# An antibody Fv against a DUF2218 protein, edit by edit

The target is a DUF2218 domain-containing protein from Sphingomonadaceae, possibly one domain of a longer chain. The site is a mostly helical surface with adjoining loops, rich in basic and aromatic side chains.

Target sequence: MSFVSKAFVSTASGDKYVQQLIKHWSHRFETSYADGEGLVPFSDVASASFTSDPEGIRIVLRTSGAEEAETLRGVIESHLDRFAFREAPLSYTWEDGR

Starting Fv: VH: QVQLQESGPGLVKPSETLSLTCTVSGFSDDDERFHWVRQAPGKGLEWLGVIVGGGDAGYNTPFTSRLTISVDTSKNQFSLKLSSVTAADTAVYYCAREDDEALEHWGQGTLVTVSS VL: EIVLTQSPDFQSVTPKEKVTITCRASQSVYRDLHWYQQKPDQSPKLLIKHGSELQSGIPSRFSGSGSGTDFTLTINSLEAEDAATYYCQQTYGYKLTFGQGTKLEIK

Here is the predicted structure of the unmutated complex.
């Protein structure tokens, strides 16, 4: 993994949305979830972690490059917004990792 | 096996409220997603909205001011109310359950005609 | 709003021919595009999930391909029972949309 993107999403319902997202994607990926922390391995070279607390969701996306990161950021946003449709669209502030 | 069945009046007068109910074989989760889709005679499929077992609903943009979707888990039902109907609302109305993002299970549909 | 445009709108086909129906999205929908078959006076029936996942009980002559903006439904050897209207549908956005439909008739 050579590229890291991070975001924080402010929501009071972060635990609920992360659990729904992980359950949803467990049919397609070998996901894991424990103690408010979810992992989605999109491929051998791309994965995302989701950590929730009362303030929101912290997302770490690891990809092979910036083009894949742009695609998967959109995928993450669209799927979280689907579960958060009452307050959608959520506000995503993405930063490149160091 | 999941079963869904639409019910309600087949004829509604203009300016009145169209009210339909979908009876489901059961709700298993607060996050199961149920949809209303309609099809005007000779036309394509049009998504109206979605509800989850916990009661949160979302609507297609043209319908946000007229459409309410609600759920009654004690009766295994979710419902549609569309206010201020016109002839343009004449359609077959389907309820459907989402499974893994797709609409895998459909009711048989019920025709609602809006006429004087 | 994510607009799905199918092509063709209508096609008259001979049995045993290969049929290709396309669905183009106005923006990327990743793999979140599904195909339905609807016969007259029947409810839609799911054929393909997520671009290419053939559903249980659907004949193997049906297949799907594509991702992003361009998707294809293929019927490799058309049978008379395949005369129907076909719809693509995206679930990438939180507001779902359908393509306008493609009607297939048997010559």
């Amino acid at each position: 993994m050579s590229f890291v993107s991070k975001a924080f999403v402010s929501t009071a319902s972060g635990d609920k949305y992360v659990q729904q997202l992980i359950k949803h994607w467990s049919h397609r990926f070998e996901t894991s979830y424990a103690d408010g922390e979810g992992l989605v391995p999109f491929s051998d070279v791309a994965s995302a972690s989701f950590t929730s607390d009362p303030e929101g969701i912290r997302i770490v996306l690891r990809t092979s490059g910036a083009e894949e990161a742009e695609t998967l950021r959109g995928v993450i946003e669209s799927h979280l917004d689907r579960f958060a449709f009452r307050e959608a669209p959520l506000s995503y502030t993405w930063e490149d990792g160091r | 096996q999941v079963q869904l069945q639409e019910s309600g009046p087949g004829l509604v007068k203009p300016s009145e409220t169209l009210s339909l109910t979908c009876t489901v074989s059961g709700f298993s989760d607060d996050d199961e997603r149920f949809h209303w889709v309609r099809q005007a005679p000779g036309k394509g499929l049009e998504w109206l909205g979605v509800i989850v077992g916990g009661g949160d609903a979302g609507y297609n943009t043209p319908f946000t001011s007229r459409l309410t979707i609600s759920v009654d888990t004690s009766k295994n039902q979710f419902s549609l109310k569309l206010s201020s109907v016109t002839a343009a609302d004449t359609a077959v109305y389907y309820c459907a359950r989402e499974d893994d993002e797709a609409l895998e299970h459909w009711g048989q549909g019920t025709l609602v005609t809006v006429s004087s | 709003e994510i607009v799905l445009t199918q092509s063709p709108d209508f096609q008259s086909v001979t049995p045993k021919e290969k049929v290709t129906i396309t669905c183009r999205a106005s923006q990327s929908v990743y793999r979140d595009l599904h195909w339905y078959q609807q016969k007259p006076d029947q409810s839609p029936k799911l054929l393909i999930k997520h671009g290419s996942e053939l559903q249980s009980g659907i004949p193997s002559r049906f297949s799907g391909s594509g991702s992003g903006t361009d998707f294809t439904l293929t019927i490799n050897s058309l049978e008379a029972e395949d005369a129907a209207t076909y719809y693509c549908q995206q679930t990438y956005g939180y507001k779902l949309t359908f393509g306008q439909g493609t009607k297939l008739e048997i010559k």

The prefixes H: and L: mark the binder's heavy and light chains, numbered sequentially rather than by an antibody scheme; unprefixed residues are the target's. Every structure and binding change here is computed, not measured. Each variant is built on the best design so far, called the reference, and compared with it.

## The center, around His24 and Arg82

The pair H:G58S and L:Y94H is worth a look, because it leaves predicted binding about the same. H:Ser58 rests against Phe85, which glycine only grazes. L:His94 adds a hydrogen bond to Asp81 but gives up the tyrosine's contact with Ala88. These small changes may cancel, and the starting design remains the reference.

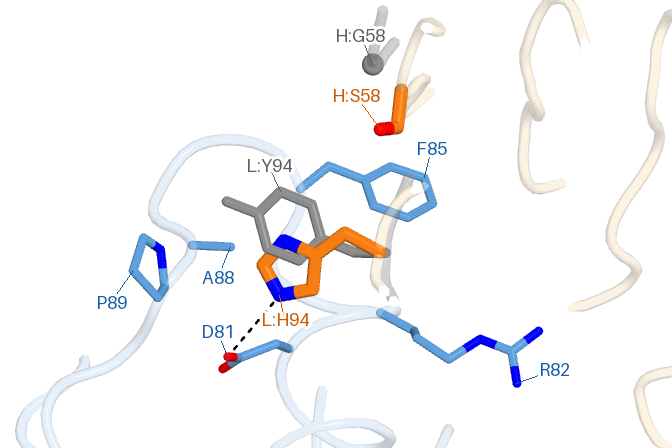
L:Y94H and H:G58S, with old side chains gray, new ones orange, and target residues including Asp81, Phe85 and Ala88 blue. Here and below, any dashes link polar atoms that lie close in one sampled model; the text goes by what most predictions agree on, which may be fewer bonds.

Introducing H:E101R and L:Y94R sharply lowers predicted affinity. In the reference, H:Glu101 hydrogen-bonds to His24 and His79 and forms a salt bridge with Arg82, while L:Tyr94 lies against Asp81 and Ala88. The variant cannot be placed reliably, so repulsion between the new arginines and this basic site is only a guess.

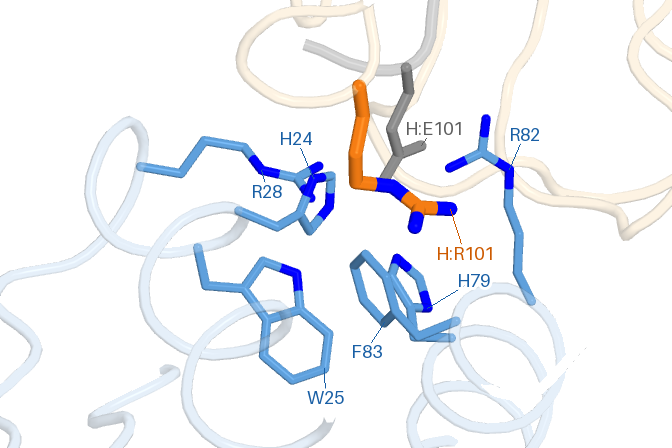
H:E101R with His24, Arg28, His79 and Arg82.

Carrying H:R33Q and L:Q55M, the binder improves in predicted binding and becomes the reference. H:Arg33 touches Arg82 and hydrogen-bonds to its backbone, whereas glutamine only brushes the area. Neither residue at L:55 makes a lasting contact. Elsewhere, the H:Asp30 backbone gains a bond to Gln20, and H:Glu101 gains one to Trp25 while losing its Arg82 bridge. Removing a positive charge beside Arg82 plausibly helps, though neither edit is tested alone.

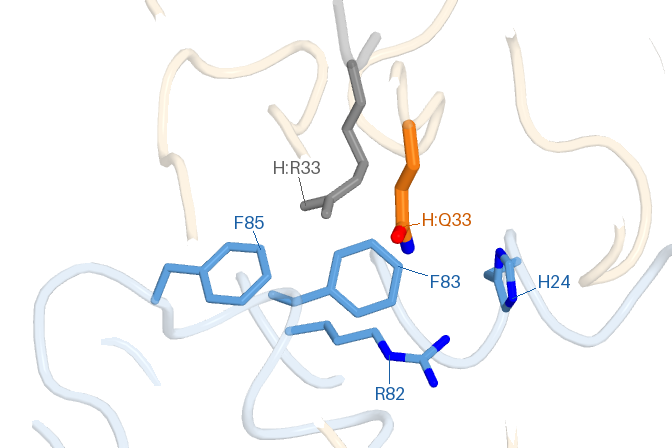
H:R33Q with His24, Arg82, Phe83 and Phe85.

## The helix from Lys16 to Arg28

Taken as a whole, the variant with H:D31F and H:E101L is predicted to bind far less tightly. It removes two salt bridges, from H:Asp31 to Lys23 and from H:Glu101 to its current partner, Arg28. Losing both anchors may be too much, but no dependable structure shows what the replacements do.

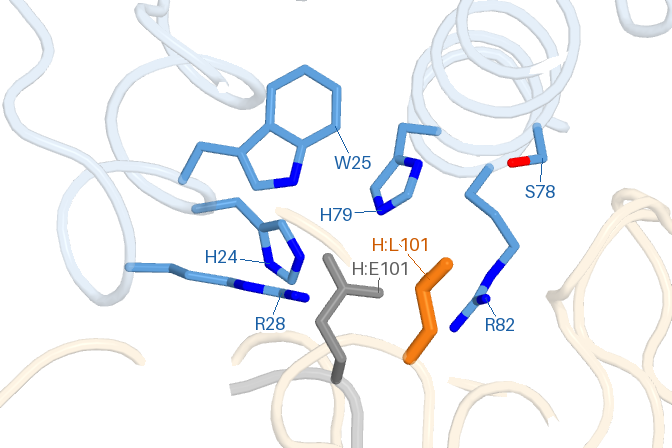
H:E101L with Trp25, Arg28, His79 and Arg82.

The pair H:D31W and L:H50D deserves a look, because it impairs modelled binding. L:Asp50 forms a salt bridge with Arg28 in place of histidine's hydrogen bond and packing. H:Trp31, however, finds no stable partner, where aspartate touches Lys23, His24 and Phe83. Neighboring H:Asp29 and H:Asp30 also lose their hold, suggesting that the bulky ring displaces CDR-H1.

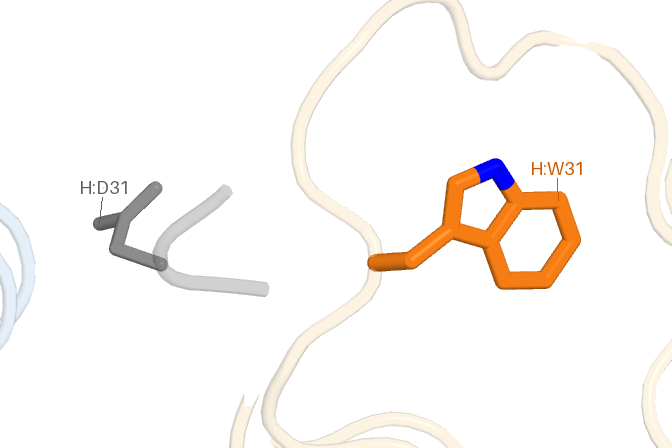
H:D31W, with the old binder laid onto the new pose and no target residue drawn.

Introducing H:V52D, H:E101L and L:R31I raises predicted affinity, and all three carry forward. Where valine touches Phe83, H:Asp52 pairs with Lys16 and meets Phe85. H:Leu101 trades glutamate's polar bonds for packing against His24, Arg82 and Phe83. L:Ile31 settles against Arg28, which the like-charged arginine hardly reaches. Credit cannot be divided, but notice that H:E101L has now appeared in both a loss and a gain: the accompanying edits matter.

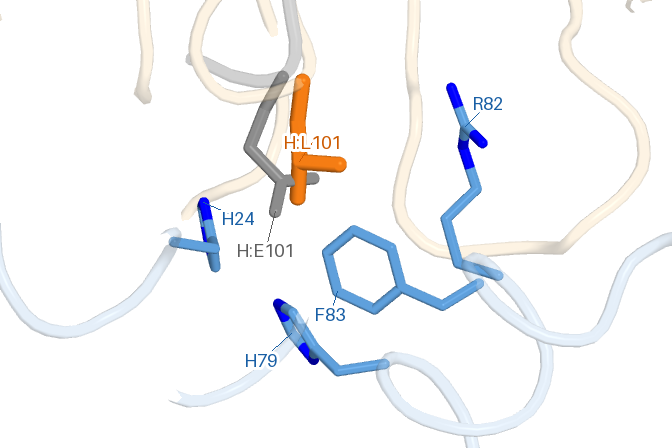
H:E101L with His24, His79, Arg82 and Phe83, the old binder laid onto the new pose.

Carrying H:D31L and L:L96D, the binder improves in computed binding and becomes the reference. H:Leu31 gives up the Lys23 salt bridge and lies along Lys16 and Gln20. L:Asp96 turns a packing contact with Arg82 into a salt bridge, and the backbones of L:Thr91 and L:Gly93 gain hydrogen bonds to the same residue. Arginine can donate several hydrogen bonds at once, so this cluster of acceptors probably suits it.

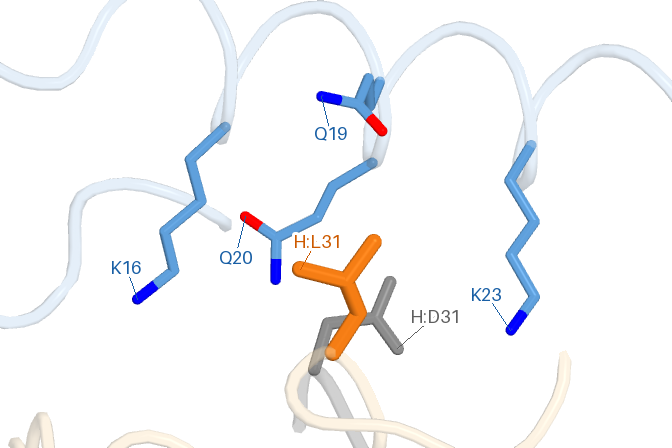
H:D31L with Lys16, Gln19, Gln20 and Lys23.

## CDR-H2 and the Phe85 loop

Taken together, H:D52S, H:G58V and H:D100T are expected to loosen binding greatly. H:Ser52 retains the Phe85 contact, H:Val58 adds one, and H:Thr100 exchanges a His24 hydrogen bond and His27 contact for packing against Lys23 and His24. Lys16, though, loses its salt bridges to both H:52 and H:56. The added packing seems a poor substitute for those charge pairs.

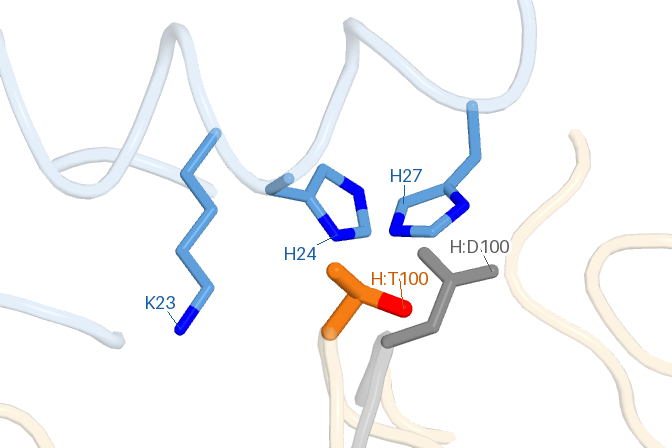
H:D100T with Lys23, His24 and His27.

The pair H:D56R and L:Y92F merits attention, because it severely impairs predicted binding. H:Asp56 bridges to both Lys16 and Arg86; arginine keeps only the packing and puts positive charge beside them. H:Asp52 loses Lys16 too. L:Phe92, lacking the hydroxyl, drops tyrosine's bond to the Gly74 backbone, and the His79 contact also goes. Either edit could contribute.

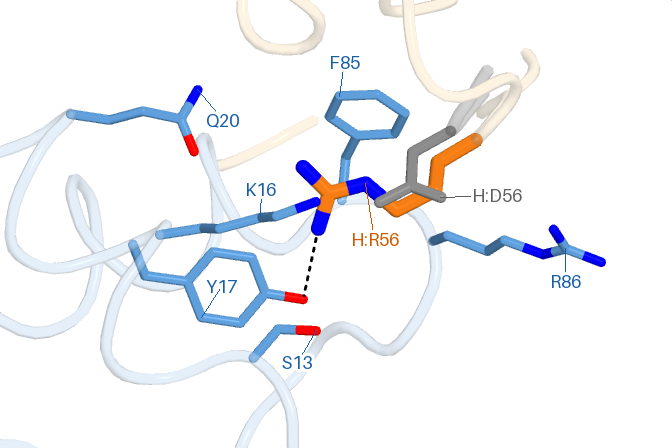
H:D56R with Lys16, Phe85 and Arg86.

Introducing H:D56W and H:D99S greatly lowers modelled affinity. Tryptophan still lies against Phe85 and Arg86 but forms neither salt bridge. H:99 has no consistent contact before or after, so the lost charge at H:56 is the likelier cause, although an indirect effect through CDR-H3 remains possible.

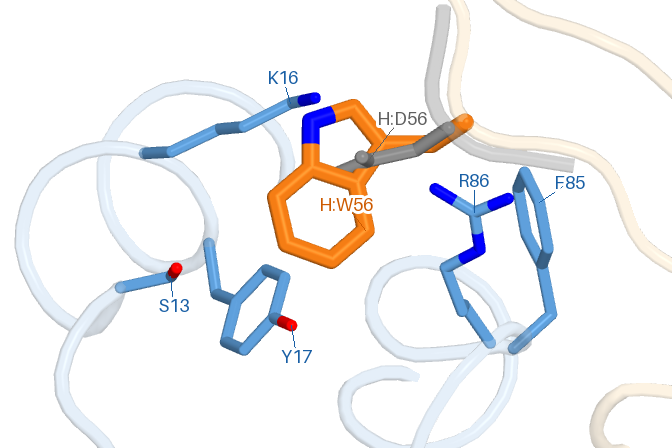
H:D56W with Lys16, Tyr17, Phe85 and Arg86.

## CDR-H3 between His24 and Phe83

Carrying H:L31F and H:L101E, the binder is weaker than the reference in predicted binding. H:Phe31 keeps Gln20 but touches Gln19 instead of Lys16. The restored H:Glu101 hydrogen-bonds to His24 and His79 yet loses Phe83, while H:Asp100 lets go of His24 and His27. New hydrogen bonds need not pay off, perhaps because burying a carboxylate strips it of water.

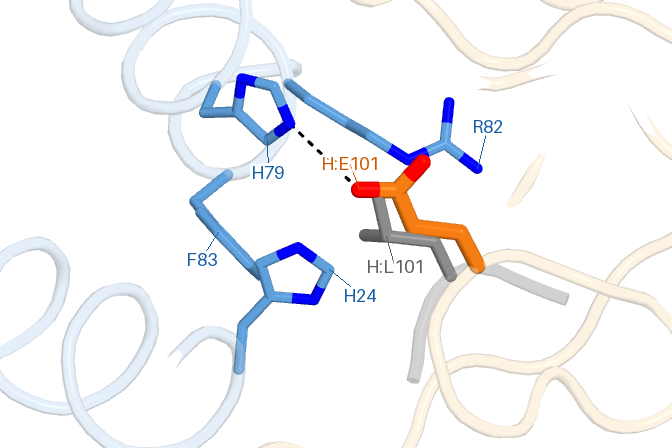
H:L101E with His24, His79, Arg82 and Phe83.

Taken as a whole, the variant with H:L101E and L:Y94G is computed to bind much less tightly. Glutamate again bonds to both histidines, now without packing against Arg82 or Phe83. L:Tyr94 spans Asp81, Phe85, Ala88 and Pro89, whereas glycine scarcely reaches the target. The drop exceeds that of the previous variant, which shares H:L101E, hinting that the ring matters.

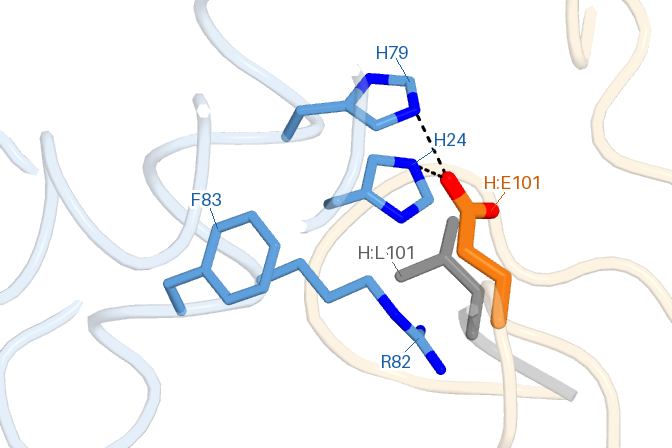
H:L101E in this variant, with His24, His79, Arg82 and Phe83.

## The light-chain loops and CDR-H2

The combination of H:D52Q, L:D32H and L:G93D is worth examining, because it strongly impairs predicted binding. H:Gln52 keeps Phe85 but loses the Lys16 bridge. L:His32 bonds to Ser78 instead of His79, and L:Asp93 loses glycine's backbone bond to Arg82 without forming a salt bridge. An acid near Arg82 apparently needs suitable geometry as well as charge.

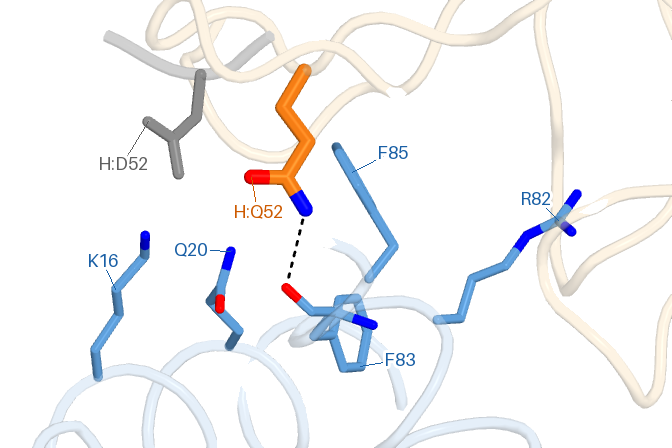
H:D52Q with Lys16, Gln20, Phe83 and Phe85.

Introducing L:Y92W and L:D96G lowers computed affinity. Tryptophan loses the Gly74 hydrogen bond but spreads over Gly74, Val75, Ser78 and His79 and bonds to Ser78. L:Gly96 abandons the Arg82 salt bridge, and L:Thr91 no longer rests against that arginine. The broader aromatic contact seems not to repay the looser grip on Arg82.

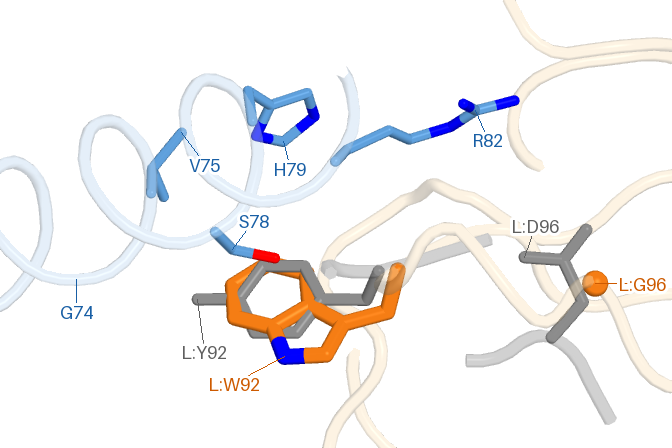
L:Y92W and L:D96G with Gly74, Val75, Ser78, His79 and Arg82.

Carrying H:D56Q and L:G93T, the binder falls far below the reference in modelled binding. Neutral H:Gln56 touches Arg86 but loses Phe85 and both salt bridges, so polarity alone seems insufficient. L:Thr93, like aspartate before it, loses the backbone bond to Arg82, which may depend on a conformation that favors glycine.

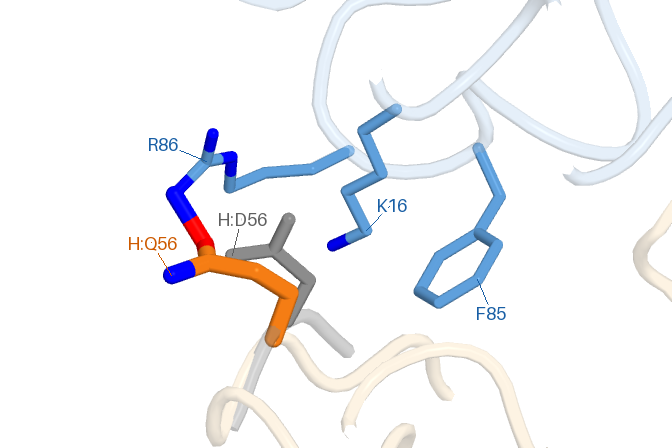
H:D56Q with Lys16, Phe85 and Arg86.

Taken together, H:D56I and L:D32Y are predicted to give far weaker binding. They remove the acid that pairs with Lys16 and Arg86 and the one that hydrogen-bonds to His79. No trustworthy pose emerges, so the new contacts are unknown and cannot explain the loss.

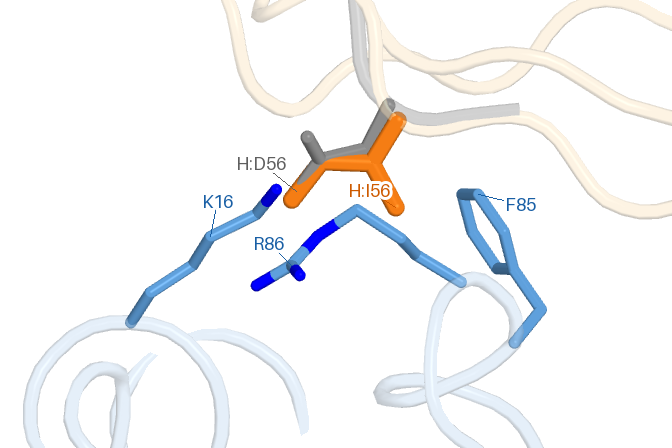
H:D56I with Lys16, Phe85 and Arg86, the variant laid onto the earlier design's pose.

## The whole interface

The best design carries H:D31L, H:R33Q, H:V52D, H:E101L, L:R31I, L:Q55M and L:L96D. It is predicted to bind far better than the start, through a confidently modelled interface.

Final Fv: VH: QVQLQESGPGLVKPSETLSLTCTVSGFSDDLEQFHWVRQAPGKGLEWLGVIDGGGDAGYNTPFTSRLTISVDTSKNQFSLKLSSVTAADTAVYYCAREDDLALEHWGQGTLVTVSS VL: EIVLTQSPDFQSVTPKEKVTITCRASQSVYIDLHWYQQKPDQSPKLLIKHGSELMSGIPSRFSGSGSGTDFTLTINSLEAEDAATYYCQQTYGYKDTFGQGTKLEIK

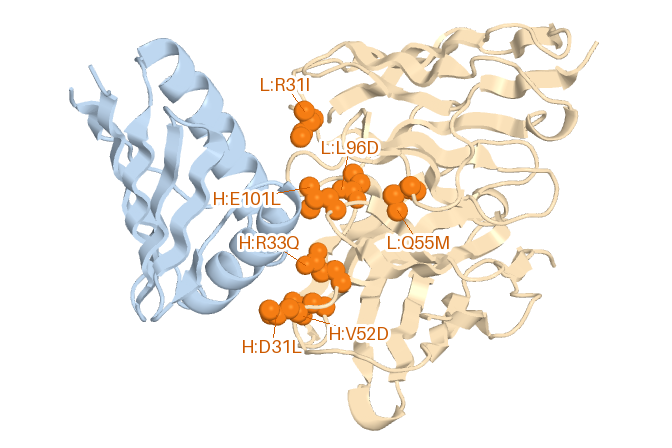
The final complex, with the target pale blue, the binder pale orange and side chains that differ from the start as orange spheres.

Because edits always come in groups, preferences at single positions are inferences. The predictions favor well-placed acids facing the target's basic residues: H:Asp52 and H:Asp56 at Lys16, H:Asp56 also at Arg86, and L:Asp96 with H:Glu98 at Arg82. Around Arg82 they also favor neutral H:Gln33 and backbone bonds from L:Thr91 and L:Gly93, with L:Asp32 bonding to nearby His79.

For packing, they favor medium-sized aliphatic side chains at H:31, H:101 and L:31, and rings at L:92 and L:94, where histidine may also serve at the latter. They disfavor added arginines, aromatic bulk at H:31, side chains at L:93 and, most consistently, replacing H:Asp56 with a residue that lacks its negative charge.